Client: The target is an anti-anti-sigma regulatory factor from Cyanobium gracile. The site of interest spans helices, strands and loops, and the binder is a nanobody, numbered sequentially along its chain, as is the target.

Target sequence: MIHPSGILDEVSGRALLGEVCQALSAGEERVVIACEGITFMDSNGFSALVRCLKKVREAGHRLSLQSPGPQMKMVLEMTGTDKIFEVV

Starting nanobody: QVKLEESGGGLVQAGGSLRLSCAASGSVSSIRVMGWFRQAPGKEREFVADINAKRKRTYYADSVKGRFTIYRDNYKNTVYLQMNSLKPEDTAVYYCNAHLQGSLWNYWGQGTQVTVSS

The two are predicted to dock like this:
């Protein structure tokens, strides 16, 4: 389980993608991002999250978002991507 | 381009068992993962179990480990969820889910109600 915290932006988004790729290389077939520590997600952070999803799905695995906060939920709804992300 | 149809839900006493079925039709050769989610009234949807068709790997939510078993019949393109030792907190609408190769889209069934009485 991966635990990003604070603002999900360009820099932390790139770090998150790196952690997801490391988990996939280690053979993890279920990637869970614990979102409760994310206080704000900007457009660059959102783009990084979509790239994480693409990487996991290309590997044939499942990505889940655990406990996204209100601002993050609003971004997912506004972009229509609440239909492609799995919230658990 | 995939249709999912659930069956096997119903009313059962605590401690009982049910088997859910999810039959897939359409572009079934593209299916990479099939699984089950559930949603109880007033709660968010939660993951239950899935199976990766290619690797025959299974994964379970902690709340159902040891009680539920997911398995697949590739000849029928059907995924089953055997639910044993049912508890009232397992009461929910259970939804079948599928992921296709090359798509980020989620495919969902209509859901089947499972009610566990105490």

Consultant: Every effect on binding that I describe, like every structure, comes from computation rather than from an experiment.

Client: What does G35Q+N52Q+N106R do to the starting nanobody, with one substitution in each CDR loop?

Consultant: It is predicted to diminish binding. All three side chains grow, and CDR3 gains a positive charge. Neither this candidate nor the start has a reliable placement on the target, so contacts cannot say why.

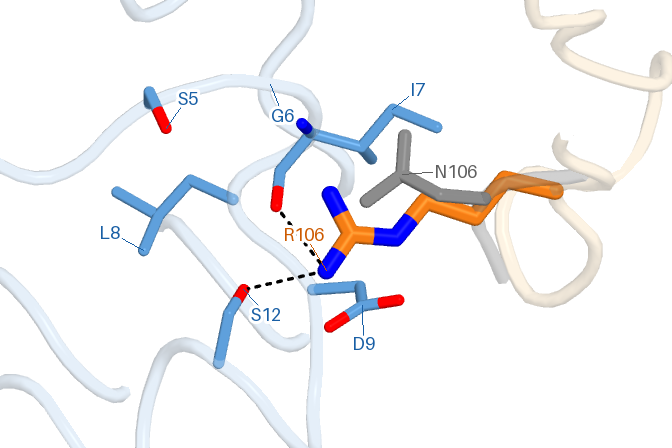
N106R near target I7, L8 and D9, with the old binder overlaid on the new pose, the old side chain gray, the new one orange and target residues blue. Throughout, dashed lines are the polar contacts of just the one model drawn; the text follows the consensus of the predictions, so the two can differ.

Client: What about D50S+R55G+L104A?

Consultant: This too is predicted to diminish binding. It removes two charges from CDR2 and trims a hydrophobic side chain in CDR3, and the binding geometry stays uncertain.

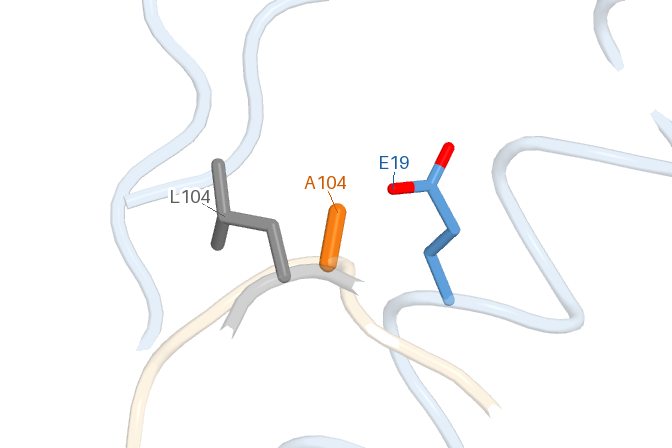
L104A near target E19, with the old binder overlaid on the new pose.

Client: And R32S+N52L+R57V, across the binder's CDR1 and CDR2?

Consultant: The prediction is diminished binding relative to the start. Two arginines go and CDR2 becomes more hydrophobic, but no dependable complex emerges to show which change matters.

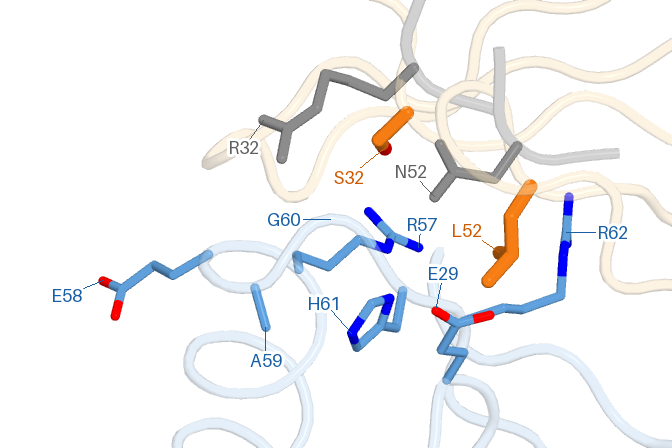
N52L and R32S, with target E29, G60, H61 and R62.

Client: How does H99N+L104E+N106D fare, all within CDR3?

Consultant: It is expected to diminish binding. The loop gains two acidic groups, one at the expense of a leucine. Acids can pair with basic residues, but adding them here yields no clear docking arrangement.

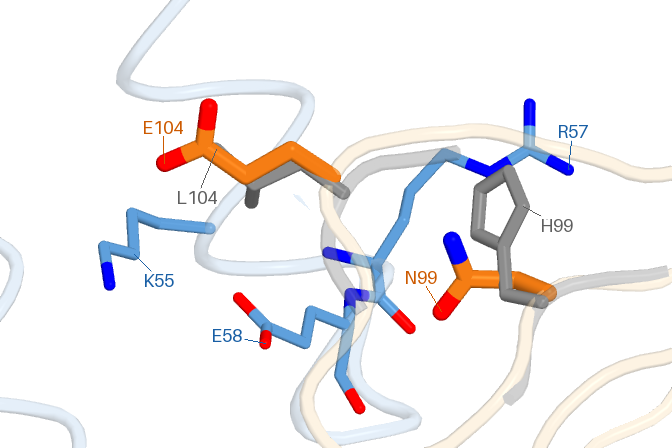
L104E and H99N near target K55, R57 and E58, with the old binder overlaid on the new pose.

Client: What happens with R32D+V33A+L104F?

Consultant: Predicted binding diminishes. CDR1 has a charge reversed and a valine shortened, while CDR3 gains an aromatic ring. The placement is too uncertain to blame any one substitution.

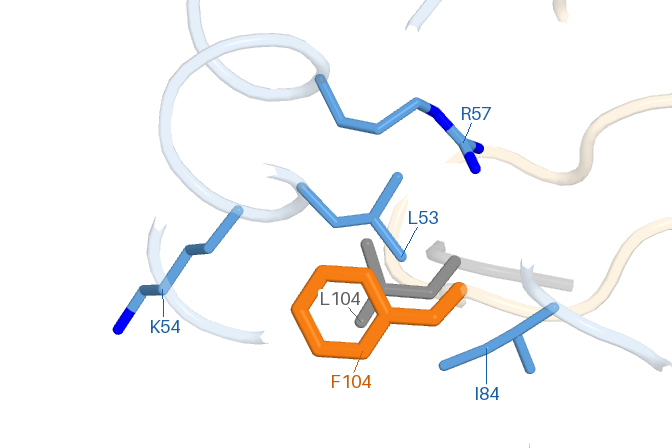
L104F, with target L53, K54, R57 and I84.

Client: Suppose CDR3 takes N97F+W105V+N106V.

Consultant: That is predicted to diminish binding. Two amides that can form hydrogen bonds become nonpolar, and a bulky tryptophan shrinks. There are still no trustworthy contacts to compare.

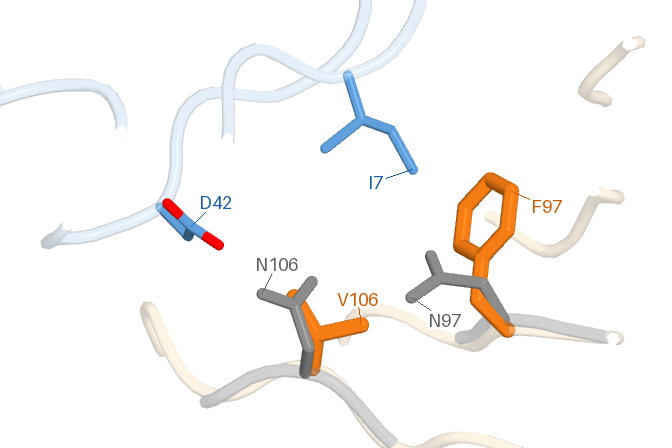
N106V and N97F near target I7 and D42, with the old binder overlaid on the new pose.

Client: What comes of V33P+N52D+S103I?

Consultant: Modelled binding is diminished against the start. Proline restricts the CDR1 backbone, aspartate adds charge to CDR2, and isoleucine adds bulk to CDR3. Without a settled pose, the cause remains open.

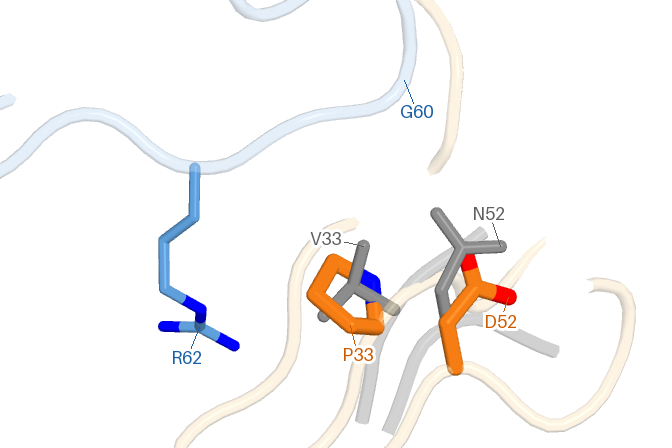
V33P and N52D, with target G60 and R62.

Client: And R32Y+N52S+L104V?

Consultant: This candidate is also predicted to diminish binding. It trades a CDR1 charge for an aromatic ring and shortens a side chain in each of the other loops, leaving its position on the target unresolved.

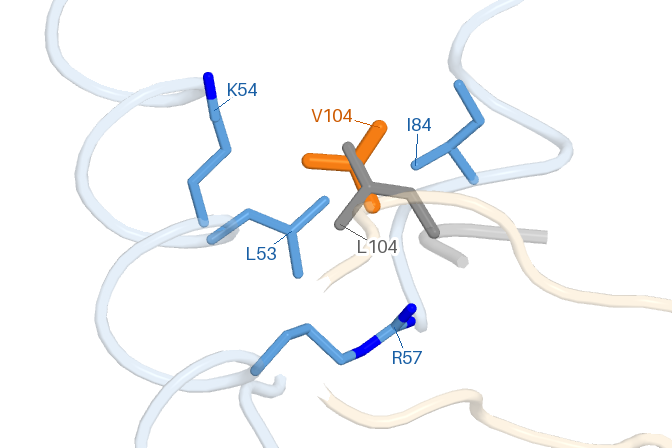
L104V, with target L53, K54, R57 and I84.

Client: How about V33A+R55G+R57K on the binder?

Consultant: Binding is predicted to stay about the same. Lysine preserves one CDR2 charge, glycine removes another, and alanine trims CDR1. A tie between two uncertain complexes says little, and the start is kept.

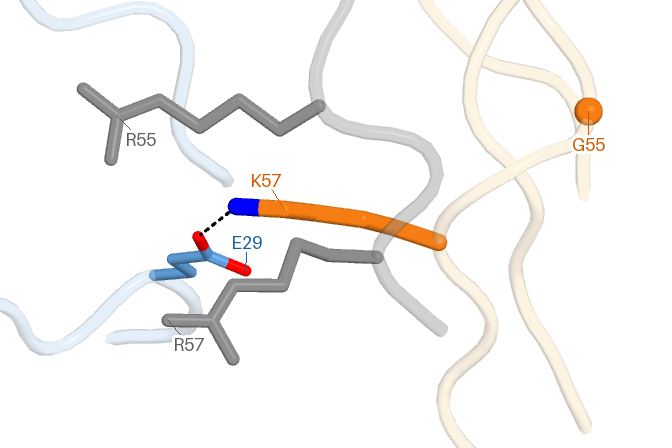
Binder R57K and R55G, with target E29.

Client: What does G35P+Y59N+L104Y give?

Consultant: Diminished binding is the prediction. A flexible CDR1 glycine becomes a rigid proline, CDR2 loses an aromatic ring and CDR3 gains one. Backbone strain is possible, though no reliable structure supports that guess.

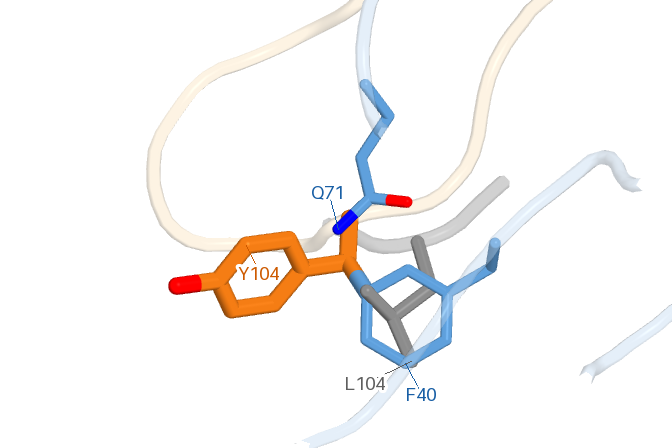
L104Y near target F40 and Q71, with the old binder overlaid on the new pose.

Client: And R32K+R55K+L104M?

Consultant: Predicted binding is essentially unchanged. That seems reasonable for substitutions that keep two positive charges and a hydrophobic side chain. The docking remains unclear, and the start is still the best design so far.

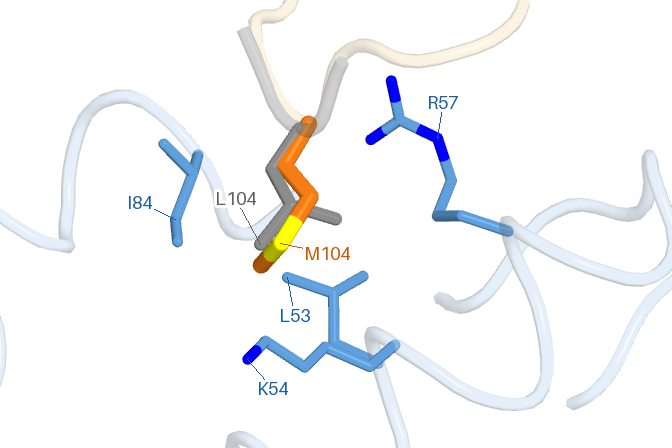
L104M, with target L53, K54, R57 and I84.

Client: What if the binder takes R32W+R57T+H99N?

Consultant: That is predicted to diminish binding. CDR1 and CDR2 each lose an arginine, and CDR3 swaps a histidine ring for a smaller amide. No firm contacts are available to explain the result.

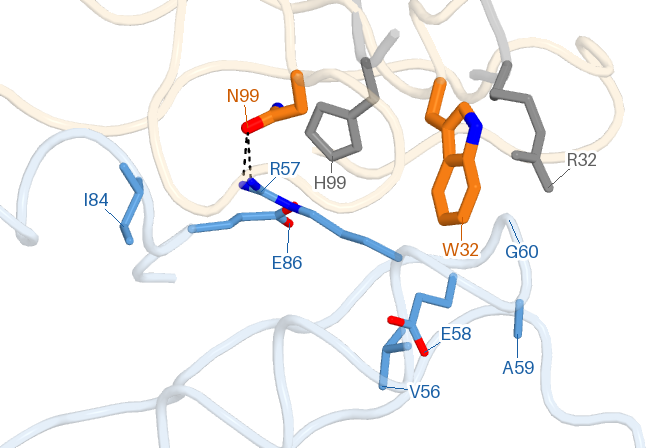
H99N and R32W, with target R57, G60, I84 and E86.

Client: How does the binder fare with V33R+K54R+W105N?

Consultant: This is predicted to boost binding greatly, and it becomes the best design so far. Where the start has no dependable placement, this candidate has a defined interface. In CDR1, the new R33 forms a salt bridge with target E29, hydrogen bonds to the backbone of target G60 and rests against target H61, although it also lies near the like charge of target R62. In CDR3, N105 makes a backbone hydrogen bond to target R57. Binder R54, in CDR2, has no stable contact.

Arginine offers reach and charge that valine lacks, so V33R is a plausible contributor, but the three substitutions arrive together and share the credit.

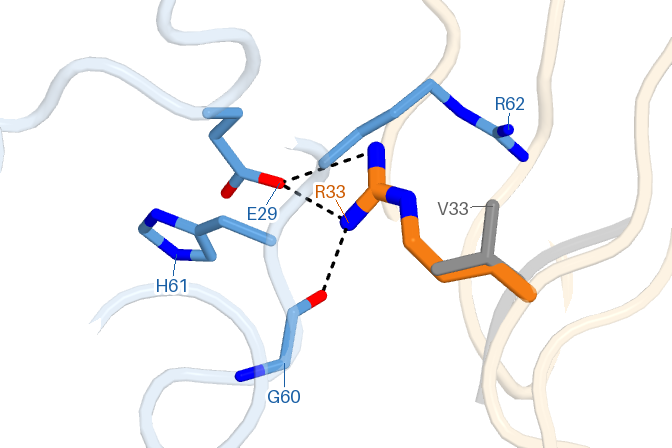
V33R, with target E29, G60, H61 and R62.

Client: Building on that design, what does R33N+G35Q+L104W do?

Consultant: It is predicted to diminish binding sharply, and the defined pose disappears. Asparagine cannot supply the salt bridge from binder R33 to target E29. Binder G35 only grazes target R62, and glutamine may crowd that spot. Binder L104 nestles against target L53, K54, R57 and I84, with a backbone hydrogen bond to that arginine. Leucine suits this helical patch of aliphatic groups and long side-chain stems, whereas tryptophan may be too large. Any of the three could be responsible, and none is kept.

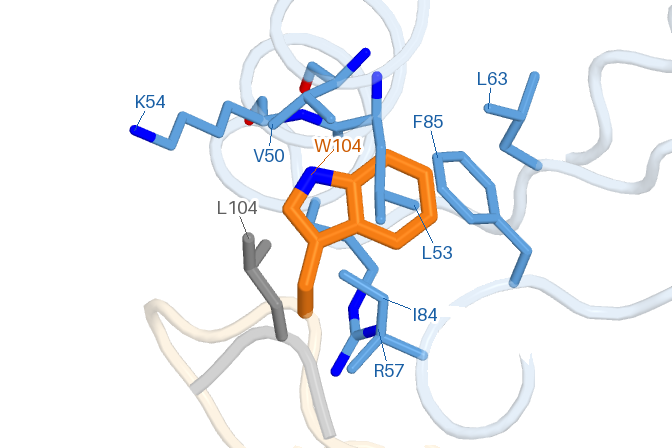
L104W near target L53, K54, R57 and I84, with the variant overlaid on the earlier design's pose.

Client: What about R32S+M34I+K56G?

Consultant: It is predicted to boost binding, and all three carry forward. In CDR1, binder R32 lies against target G60 beforehand and M34 just brushes target R62, while neither replacement holds a steady contact. Position 56 in CDR2 has none either way. Elsewhere, binder R33 gains packing against target G60, and binder N106 loses a backbone-to-backbone hydrogen bond with target K83.

The contacts do not clearly explain the gain. Shedding two positive charges may help at an arginine-rich site, or CDR1 may settle better. R32S also appears in an earlier losing candidate, so it is no guarantee.

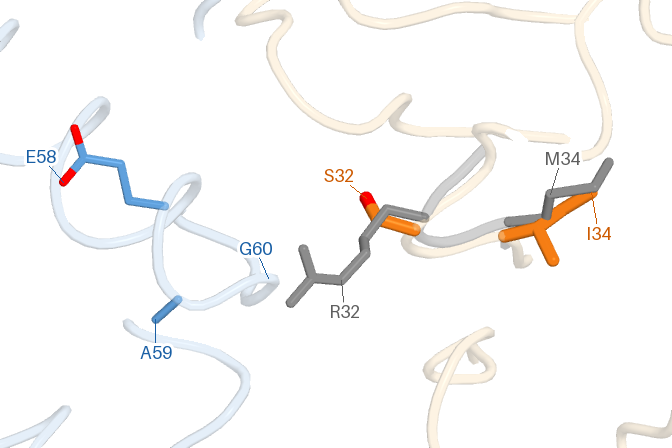
R32S and M34I, with target E58, A59 and G60.

Client: And N52R+H99Y+L104W on top of those?

Consultant: Predicted binding diminishes greatly, with no reliable pose left. In the best design so far, binder N52 hydrogen bonds to target E29, and binder H99 both hydrogen bonds to and packs against target R57 and R62. Binder L104 occupies its helical patch. Each replacement is larger, so crowding is a reasonable inference. L104W now features in two large losses, though never alone.

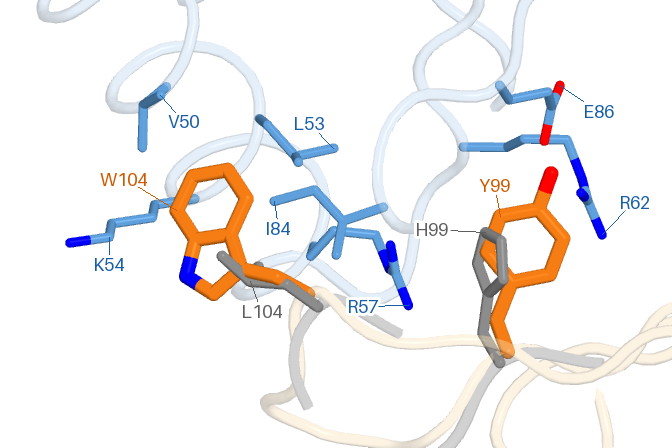
L104W and H99Y near target L53, R57, R62 and I84, with the variant overlaid on the earlier design's pose.

Client: What happens when CDR2 takes D50G+N52V+Y59I?

Consultant: That is predicted to diminish binding severely, and the placement again becomes uncertain. Before the change, binder D50 forms a salt bridge with target R62, while binder N52 and Y59 both hydrogen bond to target E29, the tyrosine also leaning on it. Glycine, valine and isoleucine have no side-chain groups for those bonds, which suggests that this charged surface needs polar partners.

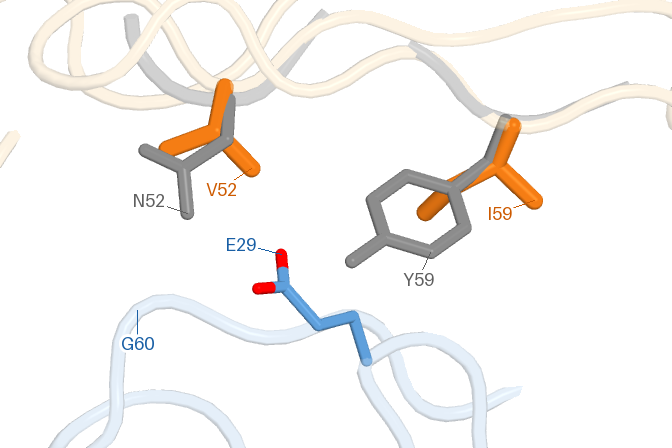
Y59I and N52V near target E29 and G60, with the variant overlaid on the earlier design's pose.

Client: How does the binder do with S30R+Y59D+Q101R?

Consultant: The set is predicted to boost binding and joins the best design so far. Binder position 59 gives up its hydrogen bond and packing with target E29 for a salt bridge with target R30. Binder positions 30 in CDR1 and 101 in CDR3 make no lasting contact before or after.

Other contacts shift as well. Binder R57 now packs against target E29, binder H99 hydrogen bonds to target E86, and binder N106 to the backbone of target K83, while binder R45 loses its hydrogen bond to the backbone of target V87. The new charge pair is the most visible explanation, but no candidate isolates Y59D.

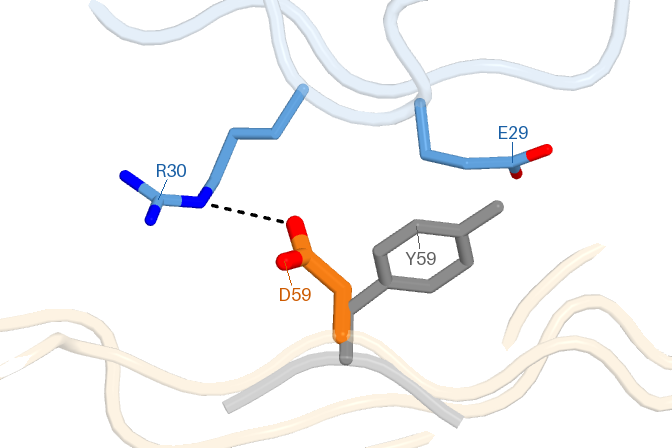
Y59D, with target E29 and R30.

Client: And R33N+D50S+N105Y?

Consultant: It is predicted to diminish binding greatly, although a pose survives. Binder N33 keeps the hydrogen bond to the backbone of target G60 and packs against target R62, but the salt bridge to target E29 is gone. Binder S50 merely grazes target R62, where aspartate forms a salt bridge. Binder Y105 only skims target R57 and I84, without the backbone hydrogen bond of N105.

Binder N106 gains a hydrogen bond to target R57 but stops packing against target E86, and the hydrogen bonds from binder N52 to target E29 and binder H99 to target R62 vanish. Losing two salt bridges probably loosens the surrounding network, though the tyrosine may contribute.

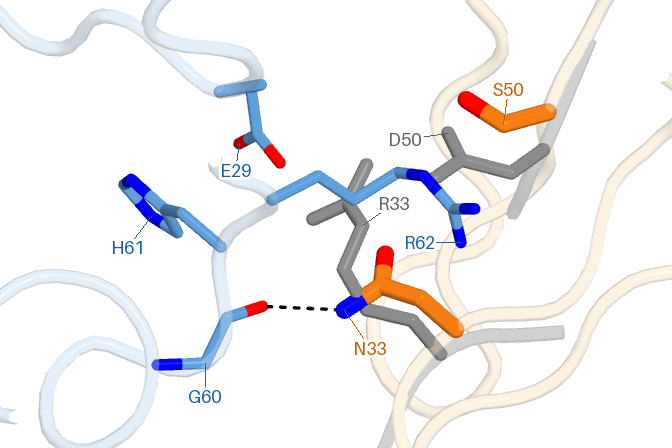
R33N and D50S, with target E29, G60, H61 and R62.

Client: Which design is best overall?

Consultant: The one combining V33R+K54R+W105N, R32S+M34I+K56G and S30R+Y59D+Q101R. It is predicted to bind far better than the start, with a confidently modelled interface.

Final nanobody: QVKLEESGGGLVQAGGSLRLSCAASGSVSRISRIGWFRQAPGKEREFVADINARRGRTDYADSVKGRFTIYRDNYKNTVYLQMNSLKPEDTAVYYCNAHLRGSLNNYWGQGTQVTVSS

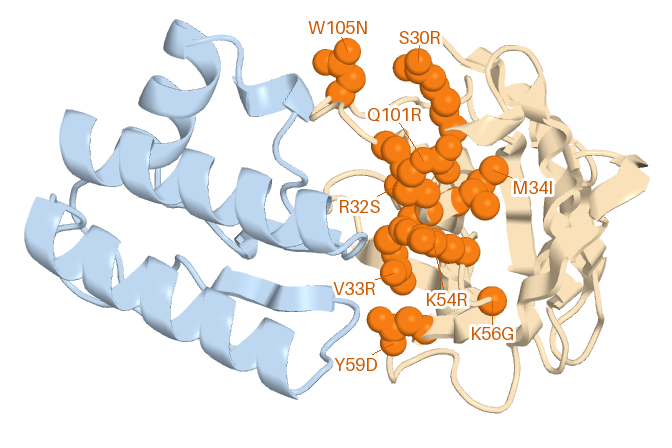
The whole final complex, with the target pale blue, the binder pale orange and side chains that differ from the start as orange spheres.

Client: So what does this target want from a binder?

Consultant: The predictions favor matched charges beside a small hydrophobic patch. Target E29 takes salt bridges from binder R33 and R57, plus a hydrogen bond from binder N52. Acidic binder residues meet the basic ones: D50 pairs with target R62, D59 with target R30, and framework E44 with target K73. Framework aromatics add packing, F37 against target R62, E86 and V88, and F47 against target R30 and R62.

In CDR3, the favored design has polar N97 and H99 bonding to target R62, with the histidine also reaching target R57 and E86. The backbone of binder residues 103 to 105 holds target R57, a medium-sized aliphatic side chain at 104 covers the patch around target L53 and I84, and binder N106 bonds to the backbone of target K83 and I84.

The predictions disfavor combinations that remove the charges at binder positions 33 and 50, strip the polar groups from CDR2, or put larger aromatics at 99, 104 or 105. Since every candidate changes three residues at once, each preference at a single position remains an inference.